Researcher: An isoleucine on a helix of dihydrofolate reductase sits at the heart of this nanobody's site, among other nonpolar side chains.

The target is: MTINFLGICQNDLKHVKSLTTHNTLVMGRATFDSIGKPLPNRRNVVLTRNKAFHHEGVDVIHSIDEIFELPGHVFIFGGQTLFEALIDQVDDM

The starting nanobody is: QLQLVESGGGLVQAGGSMRLSCAASRNTDIFIMGWHRQAPGKQRELVAKILLEVTAYADSVKGRFTISRDNTKNTVYLQMNSLKVEDTAVYYCAALDVITKQRYWGQGTQVTVSS

Modeller: All structures and binding outcomes here are computed predictions, not measurements. Numbering is sequential along each chain, with no antibody scheme, making that target residue Ile87. Each candidate is compared with its parent, the best design so far.

Researcher: The binder's Leu52, in CDR2, rests against target Phe5 and Phe83. Any binding penalty from L52M?

Modeller: None; it's a predicted bonus, and this becomes the parent. Methionine touches the same rings, and its flexible, unbranched chain may fit them more comfortably.

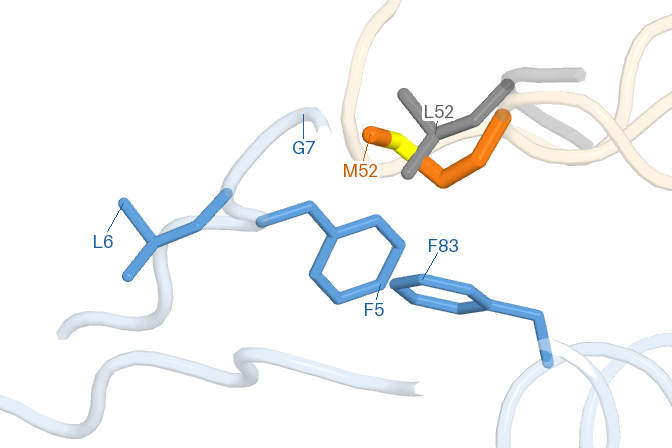
L52M, with the old side chain gray, the new one orange, and target residues including Phe5 and Phe83 blue. These views use one predicted model apiece and draw its polar contacts as dashes; the discussion ignores those that don't recur across predictions.

Researcher: CDR2's Ile50 only grazes target Ile87. Is I50L something I'd regret ordering?

Modeller: Not really; predicted binding is about unchanged, and the parent stays. Leucine makes the same marginal contact.

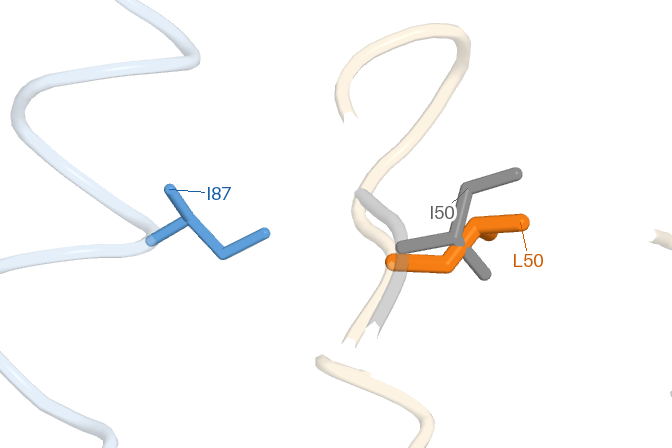
I50L beside target Ile87.

Researcher: In CDR2, Glu53 brushes target Ile8, while Ala56 has no stable contact. Would E53H/A56R hurt how this binder sticks?

Modeller: No, it's predicted to help, and both swaps carry forward. Binder His53 finds no steady partner here, and Arg103 loses a contact with target Metate93, but Arg56 lies against target Ile87 and forms a salt bridge with Asp88. Arginine's long stem and charged tip plausibly suit that pair, though neither swap is isolated.

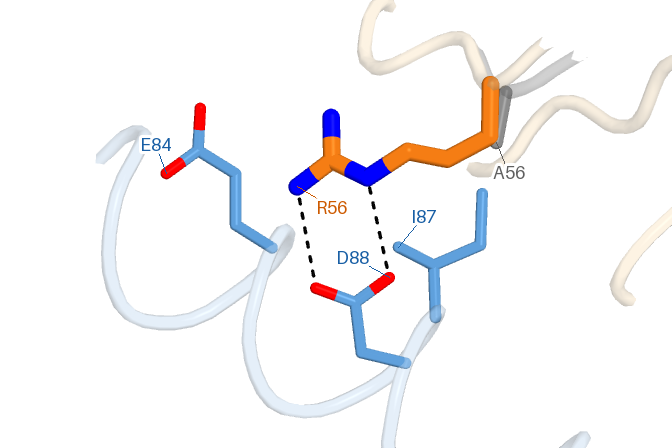
A56R with target Glu84, Ile87 and Asp88.

Researcher: CDR1's Ile30 skims target Ile3 and Phe5; binder Met52 touches target Phe5 and Phe83. Can you tell me whether I30Y/M52R improves affinity?

Modeller: No, predicted affinity drops. The tyrosine meets target Phe5, while the arginine trades that ring for Ile8 and keeps Phe83. A charge among nonpolar residues may be costly, but either swap could be responsible.

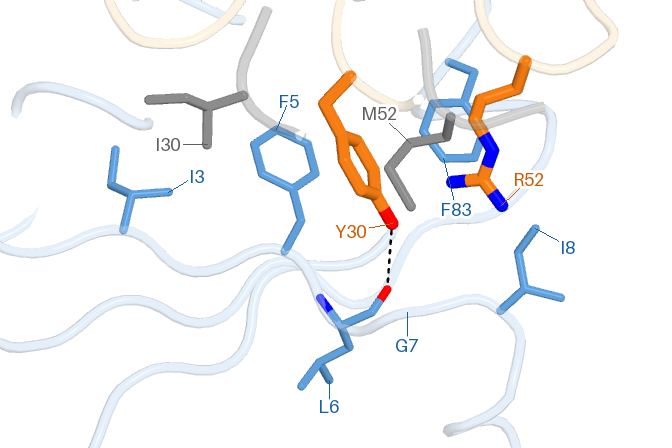
I30Y/M52R with target Ile3, Phe5, Ile8 and Phe83.

Researcher: CDR3's Lys101 leans on target Val90. Any penalty from K101R?

Modeller: None; modelled binding improves, making this the parent. Arginine keeps that contact, while the binder's framework His36 and CDR3 Arg103 gain packing against target Met93. The benefit may therefore be indirect.

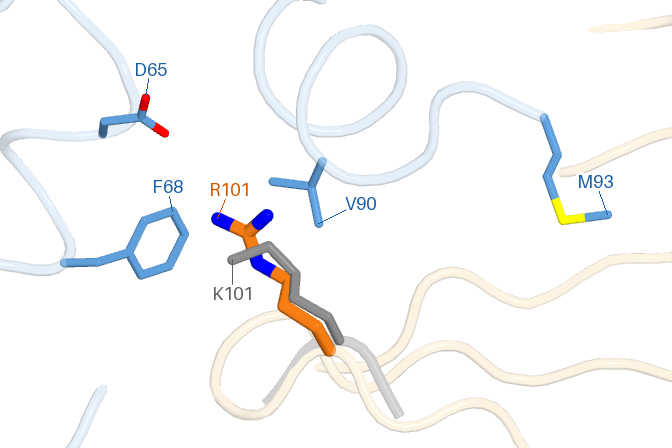
K101R with target Asp65, Phe68, Val90 and Met93.

Researcher: CDR1's Ile32 touches target Ile87 and Val90. Binder Arg103 now forms a salt bridge with target Asp91, besides touching Met93. Would I regret I32L/R103I?

Modeller: Probably; predicted binding gets far worse. The leucine adds target Met93, but the new isoleucine has no lasting contact. Target Asp91 also loses its backbone hydrogen bond from binder Lys49 and its packing with binder Leu96. Disrupting that cluster likely contributes.

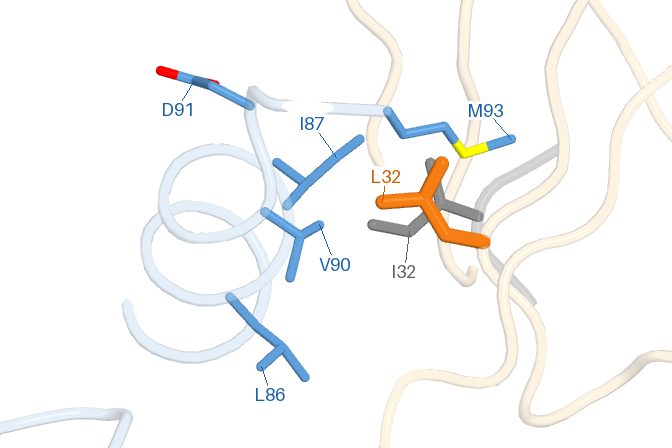
I32L with target Ile87, Val90, Asp91 and Met93.

Researcher: CDR3's Val98 meets target Phe68, and binder Arg103 holds target Asp91 and Met93. Would V98I/R103M hurt?

Modeller: Yes, it's predicted to hurt. Isoleucine adds target Phe5 and methionine retains Met93, but Asp91 loses its salt bridges to binder positions 49 and 103. Extra packing apparently cannot replace that charge pairing.

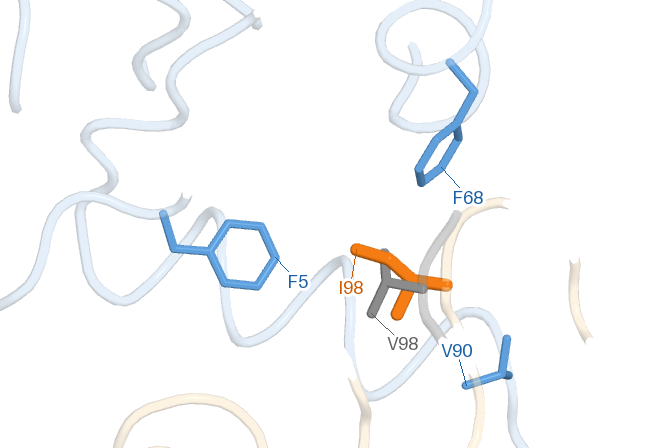
V98I with target Phe5, Phe68 and Val90.

Researcher: CDR2's Leu51 nestles among target Phe5, Leu86 and Ile87; binder Arg101 touches target Val90. Does L51Y/R101Y improve affinity?

Modeller: No, computed affinity falls sharply. The binder cannot be placed reliably, so there are no contacts to interpret. Tyrosine might crowd the leucine's niche, but that is conjecture.

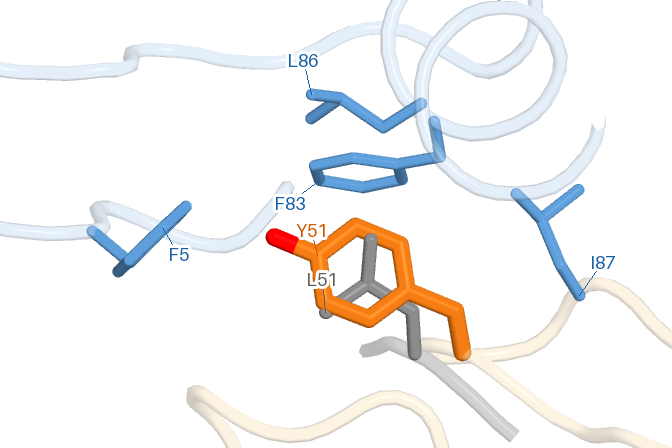
L51Y with target Phe5, Phe83, Leu86 and Ile87.

Researcher: In this parent, binder His53 rests on target Phe83. Any penalty from H53Q?

Modeller: None predicted, and no bonus either, so the parent stands. Glutamine merely brushes target Ile8, suggesting the histidine's ring contact is dispensable.

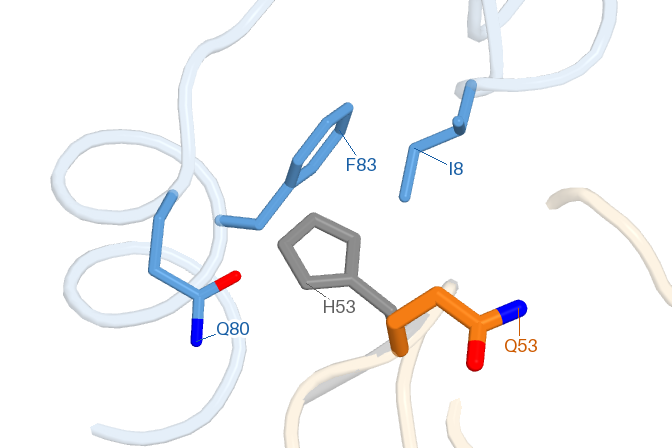
H53Q with target Ile8, Gln80 and Phe83.

Researcher: CDR2's Lys49 hydrogen-bonds to the target backbone at Ile87, Asp91 and Met93, and pairs with Asp91's charge. Binder Leu51 contacts target Phe5, Leu86 and Ile87. Would I regret ordering K49H/L51R?

Modeller: Probably; predicted binding is far worse, with no trustworthy placement. Histidine lacks lysine's reach and dependable charge, and arginine brings charge into a greasy patch. Either could explain it.

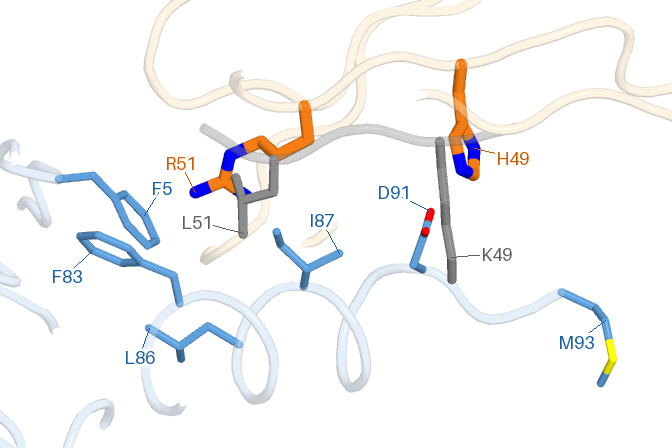
K49H/L51R with target Phe5, Leu86, Ile87, Asp91 and Met93.

Researcher: Binder Ile32 spans target Ile87 and Val90, and binder His53 meets target Phe83. Would I32L/H53M hurt?

Modeller: Yes, binding is expected to weaken. Leucine loses target Val90, methionine settles on nothing, and contacts elsewhere with target Phe68 and Met93 disappear. Since position 53 tolerates glutamine, I suspect the altered branching at 32, without proof.

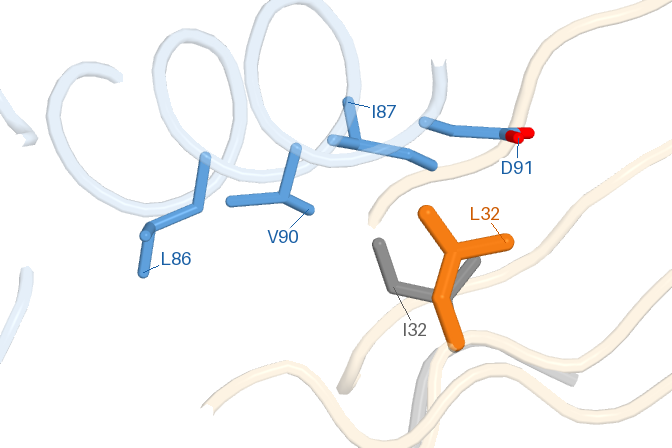
I32L with target Leu86, Ile87, Val90 and Asp91.

Researcher: Binder Met52 lies against target Phe5 and Phe83. Does M52F raise affinity?

Modeller: No, predicted affinity drops steeply. Phenylalanine keeps both partners and adds target Ile8, but binder Leu51 leaves target Phe5, Val98 leaves target Phe68, and Lys49 loses its bond to the target's Asp91 backbone. A rigid ring may displace neighbours that methionine accommodates.

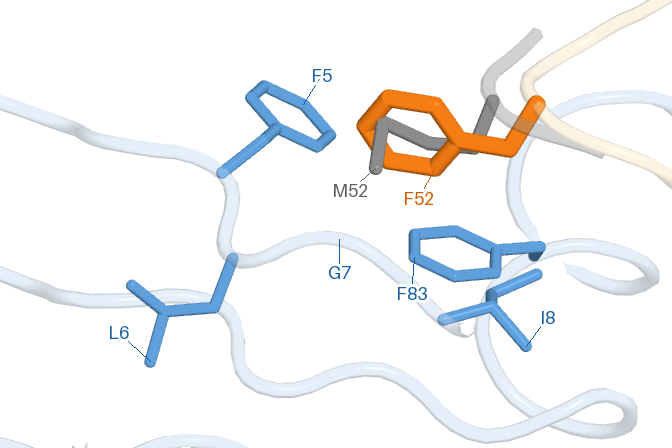
M52F with target Phe5, Ile8 and Phe83.

Researcher: CDR3's Leu96 touches target Val90 and Asp91; binder Arg103 engages target Asp91 and Met93. Any penalty from L96I/R103D?

Modeller: Yes, a predicted penalty. Isoleucine trades target Asp91 for Met93, and the new aspartate makes no stable contact. It may be repelled by Asp91, though the swaps' effects aren't separable.

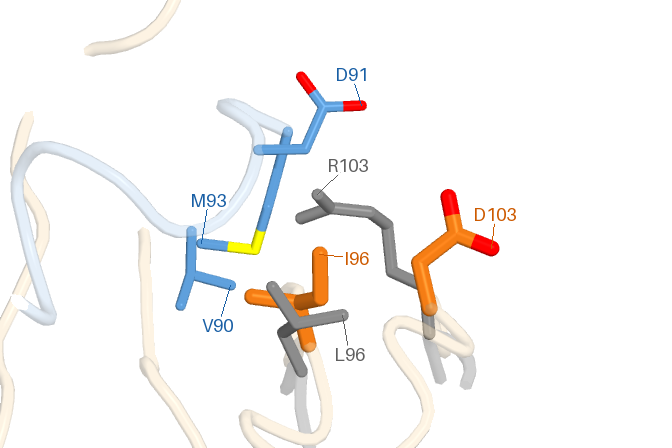
L96I/R103D with target Val90, Asp91 and Met93.

Researcher: With binder His53 on target Phe83, and binder Arg103 on target Asp91 and Met93, is H53Y/R103K an order I'd regret?

Modeller: Probably; modelled binding gets worse. Tyrosine adds target Ile8 and Gln80, including a backbone hydrogen bond to the latter. Lysine keeps target Met93, but the salt bridges to Asp91 vanish. Positive charge alone may not replace arginine's reach and forked tip.

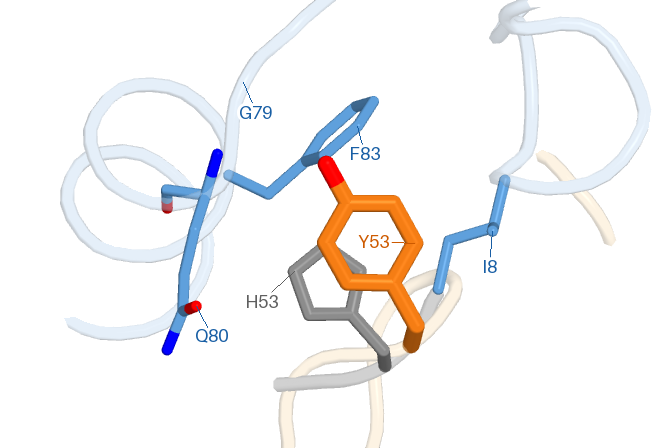
H53Y with target Ile8, Gln80 and Phe83.

Researcher: Binder Ile50 still just grazes target Ile87. Would I50L hurt on this parent?

Modeller: Yes, here it's predicted to hurt. The grazing contact persists, but binder His36 leaves target Met93, and binder Lys49 loses its bond to the target's Asp91 backbone. The swap's effect seems to depend on its surroundings.

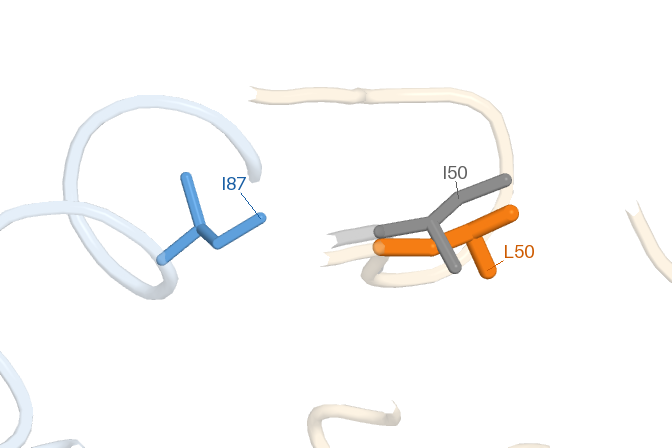
I50L next to target Ile87.

Researcher: Binder Arg101 touches target Val90, and binder Arg103 holds target Asp91 and Met93. Can you tell me whether R101M/R103K improves affinity?

Modeller: No, computed affinity is far lower. Packing against target Val90 and Met93 survives, but Asp91 loses its salt bridges, its backbone bond and its contact with binder Leu96. That echoes the other R103K candidate, although R101M may contribute.

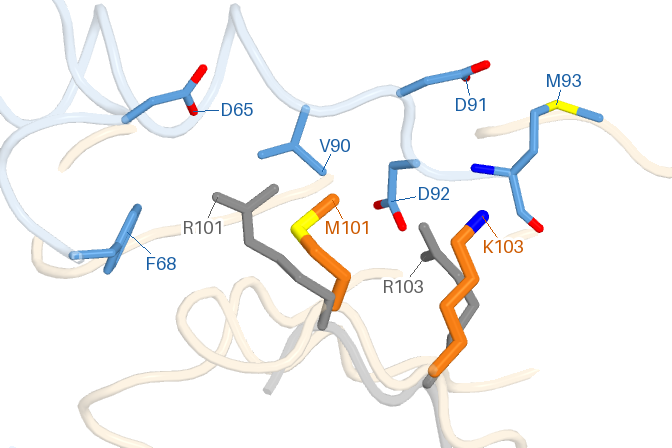
R101M/R103K with target Val90, Asp91 and Met93.

Researcher: Any penalty from H53S, shrinking the binder histidine that rests on target Phe83?

Modeller: Neither penalty nor bonus is predicted, so the parent stays. Serine has no steady partner, again suggesting this position contributes little.

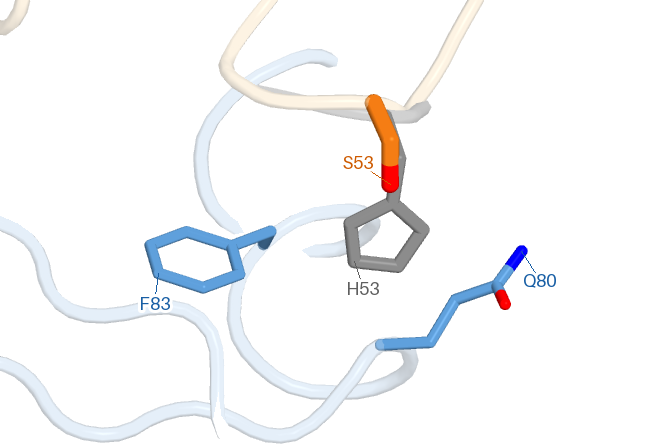
H53S with target Gln80 and Phe83.

Researcher: Binder Ile30 lightly touches target Ile3 and Phe5. Would I regret I30T?

Modeller: Not really; predicted binding is much the same, and the swap isn't kept. Threonine sits against target Phe5, so a smaller branched residue seems sufficient.

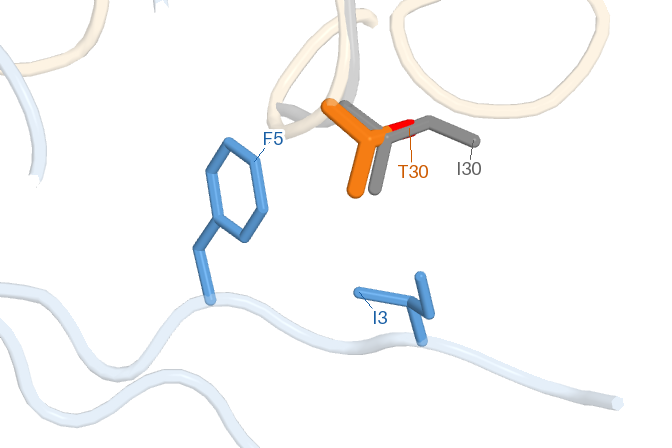
I30T with target Ile3 and Phe5.

Researcher: CDR3's Ile99 contacts target Ile3, and binder Arg101 contacts target Val90. Would I99Y/R101Y hurt?

Modeller: Yes, it's predicted to hurt badly. Binder Tyr99 adds target Met1 and Phe68, but Tyr101 leaves target Val90 and only skims Asp65 and Gln89. Binder Arg103 also loses its bridge to target Asp91. Together, the bulky rings may shift the loop.

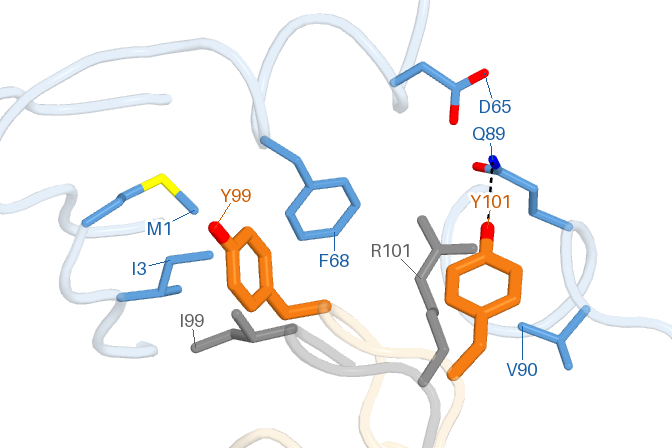
I99Y/R101Y with target Met1, Ile3, Phe68 and Val90.

Researcher: Which candidate ranks best overall?

Modeller: The one carrying L52M/E53H/A56R/K101R. Its predicted binding is far better than the start's, with moderate confidence in the interface.

Its sequence is: QLQLVESGGGLVQAGGSMRLSCAASRNTDIFIMGWHRQAPGKQRELVAKILMHVTRYADSVKGRFTISRDNTKNTVYLQMNSLKVEDTAVYYCAALDVITRQRYWGQGTQVTVSS

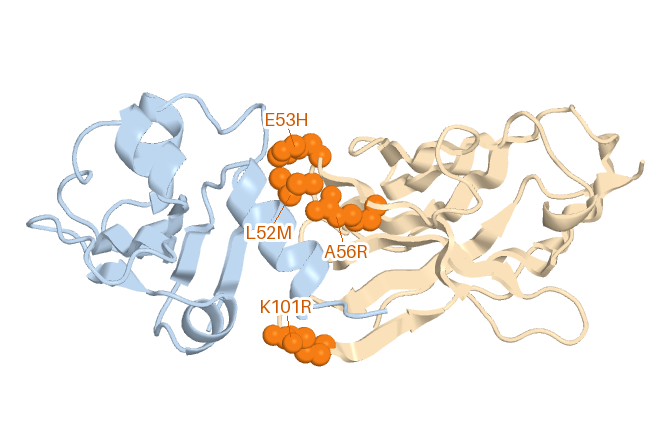
The final complex, with the target pale blue, the binder pale orange and side chains differing from the start as orange spheres.

Researcher: What does this target want from a binder?

Modeller: The predictions favor a nonpolar core bordered by positive charges. Binder Ile32, Leu51, Met52, Val54 and Leu96 cover the target patch around Phe5, Phe83, Ile87 and Val90, with flexible methionine preferred at 52. Binder Lys49 and Arg103 pair with target Asp91, binder Arg56 pairs with target Asp88, and arginine outranks lysine at 101. Binder positions 30 and 53 tolerate some polar replacements.

They disfavor phenylalanine at binder position 52 and, in this design, leucine at 50. Every candidate replacing the binder's Ile32, Lys49, Leu51, Arg101 or Arg103 also fares worse, although that evidence comes from paired swaps. Above all, they favor preserving the network around target Asp91 over adding bulk for extra contact.